# Minibinder mutations at the surface of a YunC family protein

Target, a YunC family protein from Candidatus Methanomethylicales: MIEISQIENLNAIGIKVSMPGAPPLILIRGTRGALFCGYLNTEVAERLGLAAAIVGGVKNFEEMLEKPVTYSTRKAIELGVKPGMSGRDALNLLI

Starting binder, 65 residues: MSKKKSKINKELLADLYEIIQLMIDELIEKTRKTVKDEEERKWREDYLKDVKEDFKEAFKEFMEE

A model of the two together, with the target as the first chain:
Amino acid sequence: MIEISQIENLNAIGIKVSMPGAPPLILIRGTRGALFCGYLNTEVAERLGLAAAIVGGVKNFEEMLEKPVTYSTRKAIELGVKPGMSGRDALNLLI
Amino acid sequence: MSKKKSKINKELLADLYEIIQLMIDELIEKTRKTVKDEEERKWREDYLKDVKEDFKEAFKEFMEE
């Protein structure tokens, strides 16, 4: 099952792909970058020059906004996104 | 929704499509290499391939609205 939705009143799009027996593939994209679940390959993300922040262990968009960033790509760091931020604080820097 | 925001969102979604396809492809490859039970491996691969097609169709529908 795939869900594509607007995230709150933010200029951000959430995408969730259900994974039976596993955490969902989930992300929230702002205009300058995105929050990604732990499925994101960080080496690929750096090579593509993505402004990406990983928030792991999340089951839905609400958890992604509540839990802390565990990895921030170089491009996301340039926008002020740092490990330890809540997903919401990181997203606010990426919209 | 504003047409300005719709245009920007569609461009952002187009970039996401490629990234998500790559992530699913990597999950398929990891399934092939790491899931040892042949029956479980097959249904996980088939599920992920179906997800790729389902996402492609959901993406088209969203972009056209």

The site was a largely hydrophobic surface formed by target strands and the loops around them. Binder helix 1 ran from target R29 and T31, across I15, L25, L27 and F36, to Y39 and N41. Binder helix 2 covered target I2, I4, I13 and V17 through P20.

All structures and binding effects described here were computed, and none was measured experimentally. Each variant was built on the best design so far, called the baseline, and compared with it. Mutations always refer to the binder.

## The N-terminal loop and helix 1

K5R altered a loop lysine that only grazed target N11. Introducing it was predicted to leave binding essentially intact, and it was not kept. The arginine found no lasting partner, suggesting that this peripheral position contributed little.

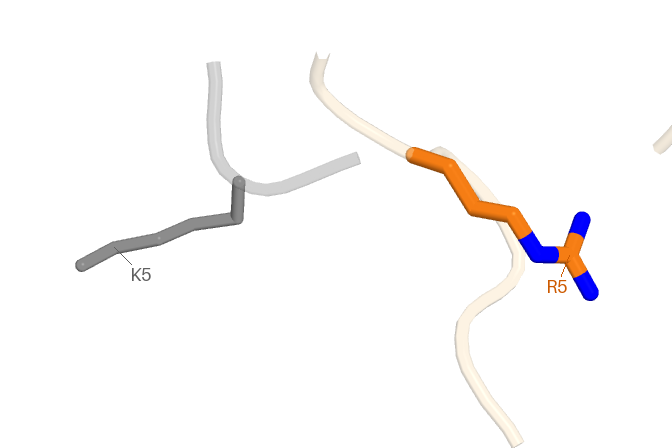
K5R, with the old binder laid onto the new pose and no target residue near enough to draw; close-ups show old side chains in gray, new ones in orange and target residues in blue. Here and below, any dashes link polar atoms that lie close in one sampled model; the text goes by what most predictions agree on, which may be fewer bonds.

I20F replaced a helix 1 residue resting on target I15 and L27. The variant was predicted to be affinity-preserving, and the baseline stood. The phenylalanine kept target I15 but exchanged L27 for V17, so the ring apparently traded one hydrophobic contact for another.

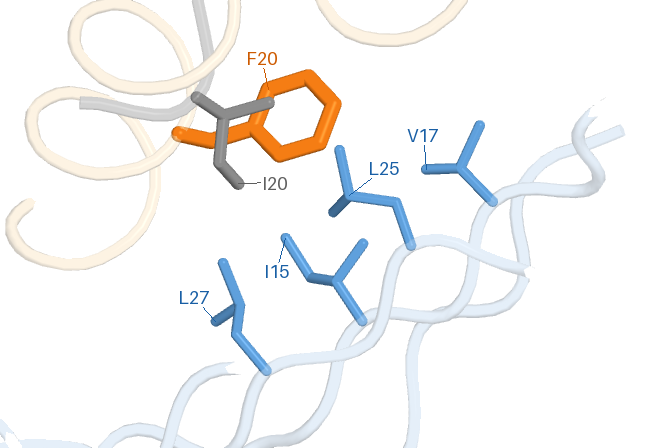
I20F with target I15, V17, L25 and L27.

The next variant combined L12Q, E26D, D54E and F59Y. Binder L12 had lain against target R29 and T31, E26 had hydrogen-bonded to target N41, D54 had brushed target I2, and F59 had no steady partner. This binder was computed to engage the target about as tightly as the baseline and was set aside.

Binder Q12 stayed against target R29 and hydrogen-bonded to the backbone of G30 and T31, while binder E54 reached target M1 and I2. The shorter D26 lost target N41, and Y59 remained unengaged. Gains and losses may have cancelled.

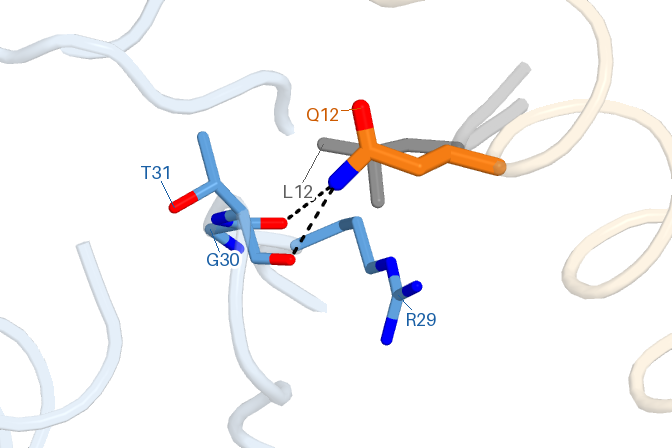
L12Q with target R29, G30 and T31.

L12D and L27V changed opposite ends of helix 1, where the leucines had contacted target R29 and T31, and target Y39, respectively. Introducing the pair was predicted to strengthen binding, and both mutations entered the baseline.

Binder D12 made a backbone hydrogen bond with target R29, and V27 touched target M19 as well as Y39. Binder I8 gained contacts with target N11, R29 and G30, although Y47 and V51 lost some around target V17 to M19. An acid suits the neighborhood of an arginine, but the gain could not be assigned to either mutation alone.

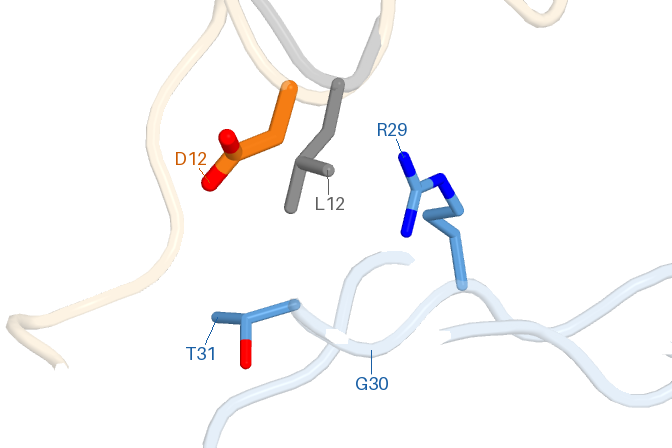
L12D with target R29, G30 and T31.

## The hydrophobic center and its flanks

I19Y replaced a helix 1 residue set against target F36 and L50, and the accompanying D54I a helix 2 residue at the edge of target I2. The variant was predicted to be strongly affinity-lowering and was discarded. It could not be placed reliably on the target. A bulky tyrosine may not have fitted where the isoleucine had, though D54I could also have contributed.

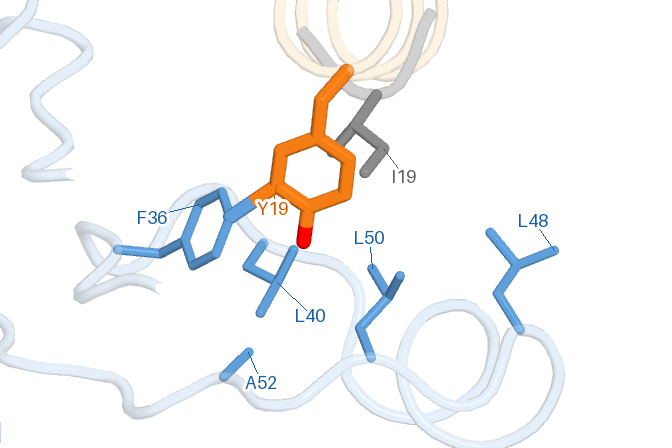
I19Y with target F36, L40, L48, L50 and A52.

I8H, I20W, E26N and Y47D were tested together. Binder I8 had nestled among target N11 to I13 and R29 to T31. Binder I20 had contacted target I15 and L27, E26 target N41, and Y47 target P20. The resulting binder was computed to engage the target far less tightly and was dropped. No dependable binding mode emerged, so contacts could not explain the loss, but making positions 8 and 47 more polar while enlarging position 20 plausibly disturbed several patches at once.

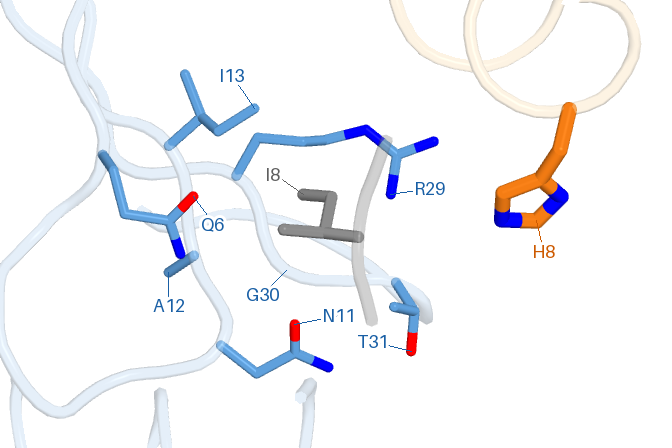
I8H laid onto the earlier design's pose, with target Q6, N11, A12, I13, R29, G30 and T31.

I8T changed the same loop isoleucine and came with A58W, at a helix 2 alanine touching target I2. Introducing them was predicted to lower binding, and neither was kept. The binder's placement was again uncertain. Threonine offers less nonpolar surface than isoleucine, and the rigid tryptophan may have crowded target I2; either could have been responsible.

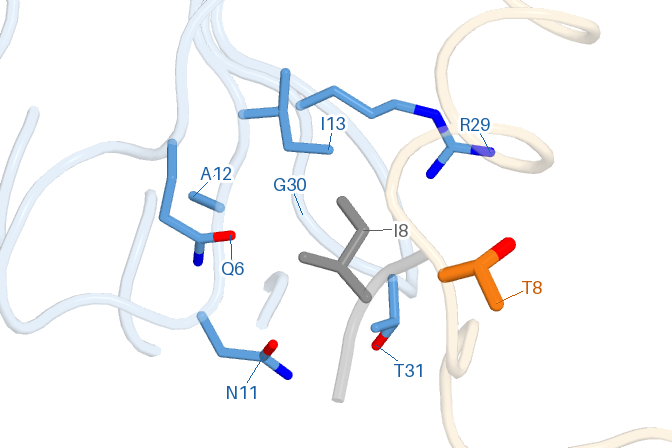
I8T laid onto the earlier design's pose, with target Q6, N11, A12, I13, R29, G30 and T31.

## The end of helix 2

F59A and F62Y altered two rings that lay on target I4, with binder F62 also covering target I13. The variant was classed as affinity-lowering in the predictions and was rejected. Binder Y62 retained both partners, but A59 made no steady contact, and I8 lost its hold on target N11 and R29. Reduced cover of target I4 or the added hydroxyl may have outweighed contacts gained by binder L16, Y47 and V51.

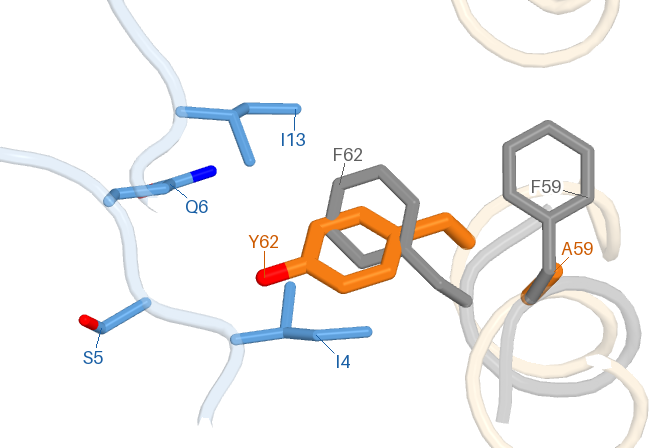
F62Y and F59A, with the old binder laid onto the new pose, beside target I4, S5, Q6 and I13.

F62H changed only the ring spanning target I4 and I13. The binder bearing it was modelled as engaging the target less tightly, so phenylalanine stayed. The histidine held neither isoleucine, the binder shifted, and its I8 lost contacts with target N11, R29 and G30. This single mutation suggested that the patch preferred a nonpolar ring to a smaller, polar one.

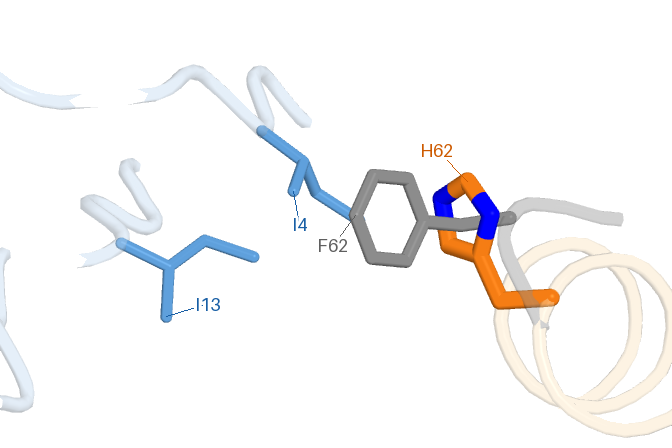
F62H with target I4 and I13.

## The rim and neighboring hydrophobic contacts

D15R reversed a helix 1 charge that had formed a salt bridge with target R29, while F59L replaced a ring on target I4. Introducing both was predicted to leave binding about the same, and the baseline was unchanged. Binder R15 hydrogen-bonded to the backbone of target L48, D12 now paired with target R29, and L59 still covered target I4. A second acid had apparently compensated for the first.

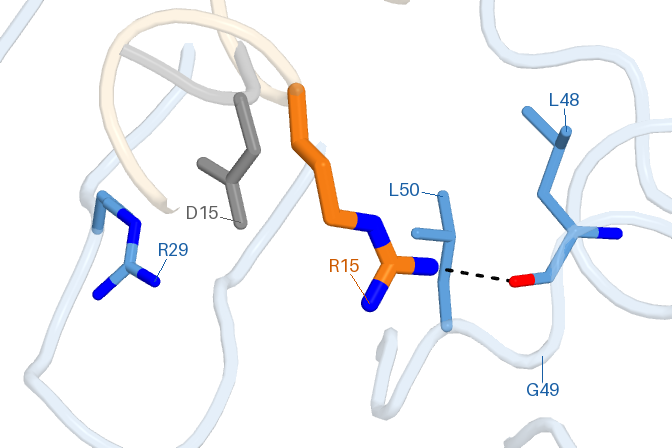
D15R with target R29, L48, G49 and L50.

R44K and A58L both lay in helix 2, where the arginine had skimmed target P20 and G21 and the alanine had met target I2. The variant was predicted to be affinity-lowering and was not retained. Binder K44 had no steady partner, whereas L58 kept target I2. Farther away, binder I8 and D12 lost backbone hydrogen bonds, although D12 gained a salt bridge to target R29. These mixed changes offered no clear explanation.

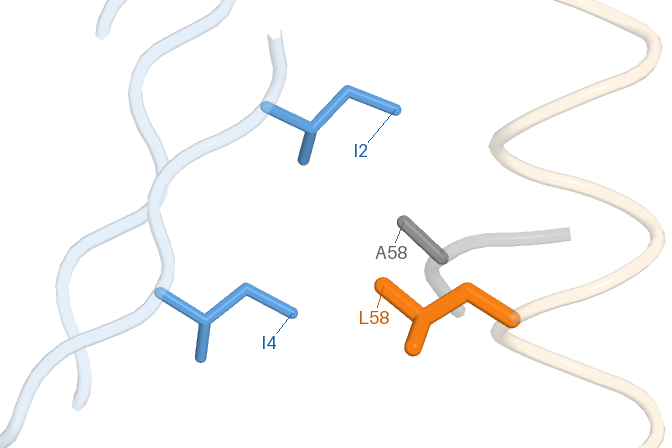
A58L with target I2 and I4.

D15E lengthened the acid paired with target R29, and I24L reshaped a helix 1 residue that had only just reached target L25. This binder was computed to engage the target more tightly and became the baseline. Binder L24 now sat firmly against target L25. Binder E15 merely brushed target L50, and D12 took over the salt bridge. Leucine's branching farther from the backbone may have improved the fit, though its effect was not isolated.

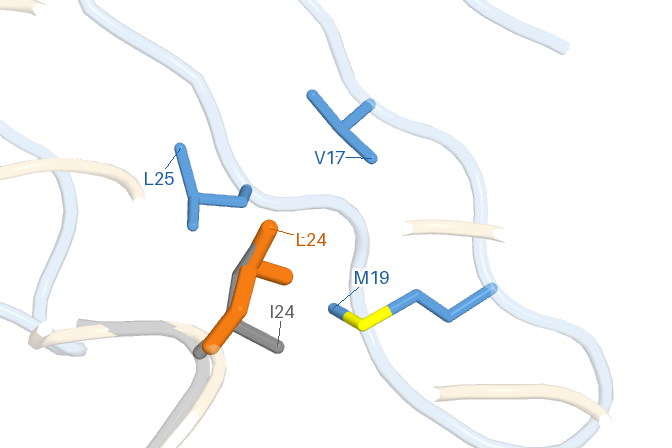
I24L with target V17, M19 and L25.

E65Q neutralized the side chain of the C-terminal residue, which had no regular target contact. Introducing it was predicted to raise binding, and it was carried forward. The glutamine also stayed clear of the target, and the only new contact was between binder K7 and target N11. The contacts did not account for the improvement.

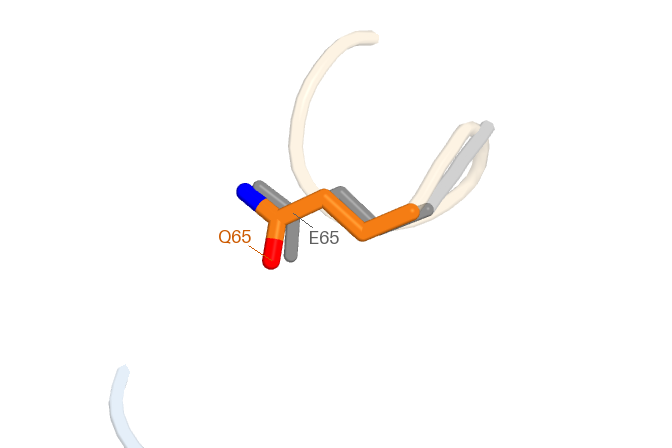
E65Q, with no target residue close enough to be drawn.

## Contacts across both helices and the loop

I20H, L24K, E26Y and V51A came as a group. Binder I20 had contacted target I15, L25 and L27, and binder L24 had shared target L25. Binder E26 had lightly touched target N41 and V44, as V51 had target M1, I2, V17 and S18. The variant was predicted to be strongly affinity-lowering and was discarded. It yielded no trustworthy complex. Placing polar and charged groups on the target's hydrophobic strands was a likely, but unisolated, cause.

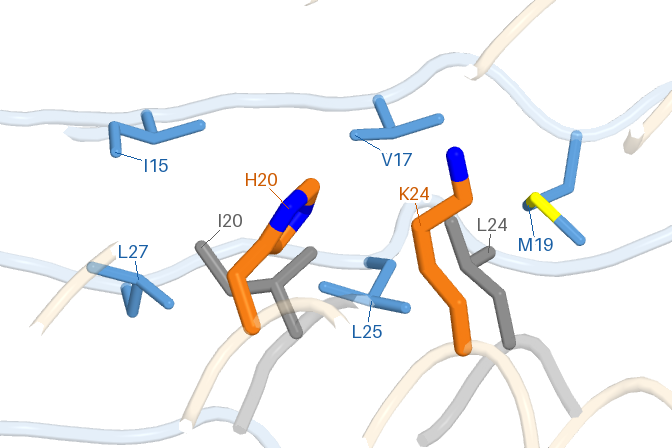
I20H and L24K with target I15, V17, M19, L25 and L27.

I8L and F62W changed two residues that shared target I13. Binder I8 had also contacted target R29 to T31, and F62 target I4. The binder bearing both was expected to engage the target less tightly and was rejected. Binder L8 kept its partners except target G30, but W62 made no steady contact and A58 lost target I2. The larger ring may have unseated this end of helix 2, though the leucine could have shared in the loss.

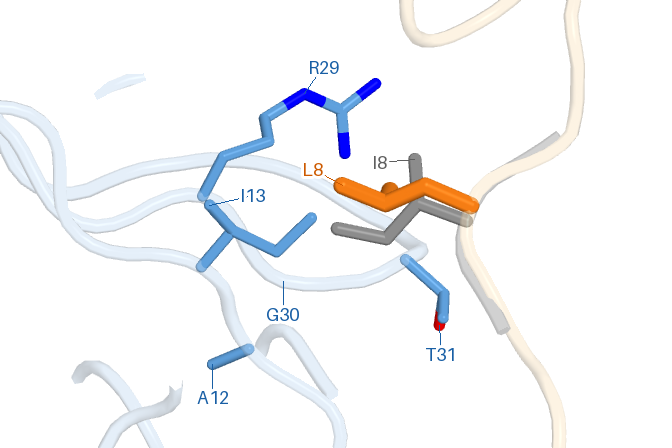
I8L with target A12, I13, R29, G30 and T31.

Another variant combined K7G, I20V, E57K and A58K. Binder K7 had touched target N11 and made a backbone hydrogen bond with it, and I20 had spanned target I15, L25 and L27. Binder E57 had been free, and A58 had met target I2. Introducing the set was predicted to raise binding, and all of it joined the baseline.

Binder G7 and V20 made only light contacts, K57 made none, and K58 lay against target I2, presumably through its aliphatic stem. Meanwhile, binder L16 gained target I13 and I15, and L24 gained target M19. A smaller residue at position 20 may have let its neighbors settle closer, but no mutation could be credited individually.

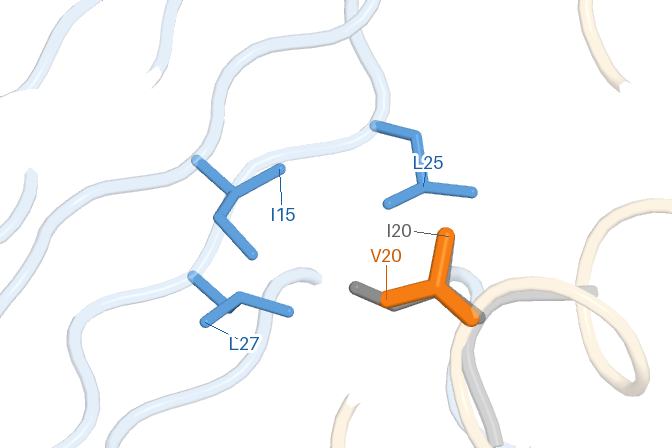
I20V with target I15, L25 and L27.

D12Q removed the acid that formed the salt bridge with target R29. The variant was predicted to be affinity-preserving, and aspartate was kept. The glutamine hydrogen-bonded to the backbone of target T31, as it had in the earlier L12Q variant. This bond may have substituted for the exposed charge pair.

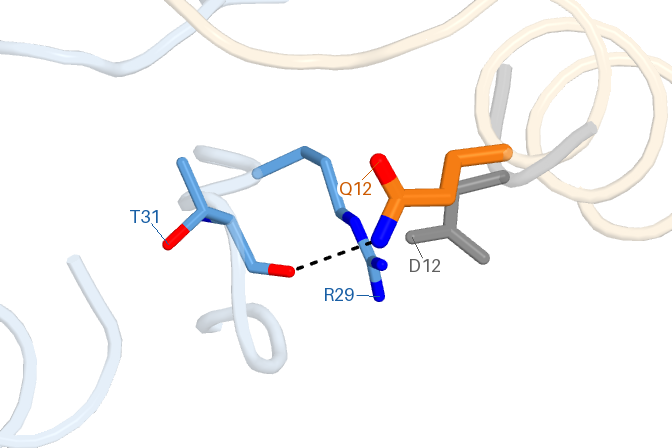
D12Q with target R29 and T31.

E26N was paired with F62H, at residues that had grazed target N41 and V44 and covered target I4 and I13, respectively. This binder was computed to engage the target far less tightly and was not adopted. Binder N26 still brushed target N41, but H62 kept only target I13. Binder F59 lost target I4, L16 lost target I13, and L24 lost target M19. Uncovering target I4 was consistent with the earlier F62H result, although E26N or the changed baseline may have deepened the loss.

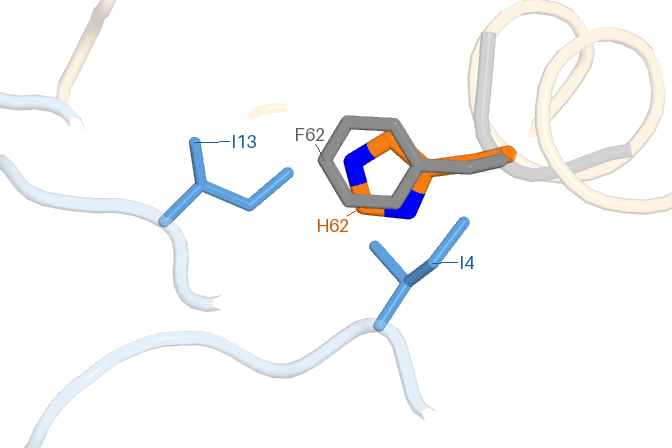
F62H with target I4 and I13.

## The assembled interface

The best design carried K7G, L12D, D15E, I20V, I24L, L27V, E57K, A58K and E65Q. It was predicted to bind far better than the starting binder, and its interface was modelled with confidence.

Best design: MSKKKSGINKEDLAELYEIVQLMLDEVIEKTRKTVKDEEERKWREDYLKDVKEDFKKKFKEFMEQ

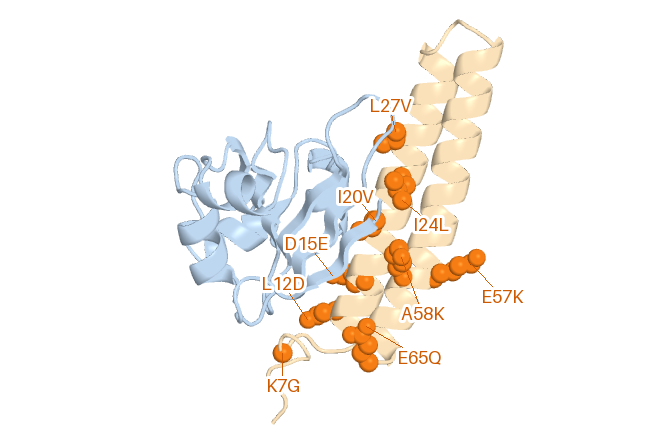
The whole final complex, with the target in pale blue, the binder in pale orange and side chains that differ from the start as orange spheres.

The predictions favored a continuous nonpolar face on helix 1. Binder L16, I19, M23, L24 and V27 covered the target's central strands and its M19, Y39, L40 and L50, although L16 and M23 were never varied. Position 20 accommodated nonpolar residues from valine to phenylalanine. In the loop, isoleucine at position 8 lay between target I13 and R29 to T31, and every variant replacing it fared worse, always alongside other mutations.

On helix 2, binder W43, R44, Y47 and L48 met target M19 and P20, while D54, F55 and K58 lay against target I2. The predictions favored phenylalanine at position 62 over target I4 and I13, supported by phenylalanine or leucine at 59. At the rim, they accepted either an acid at position 12 to pair with target R29 or a glutamine to bond with the nearby backbone.

The clearest substitution to avoid was histidine at 62. On the weaker evidence of combined mutations, the predictions also disfavored tyrosine or tryptophan at 62, tyrosine at 19, tryptophan at 20 or 58, and polar or charged replacements at 8, 20, 24 and 47.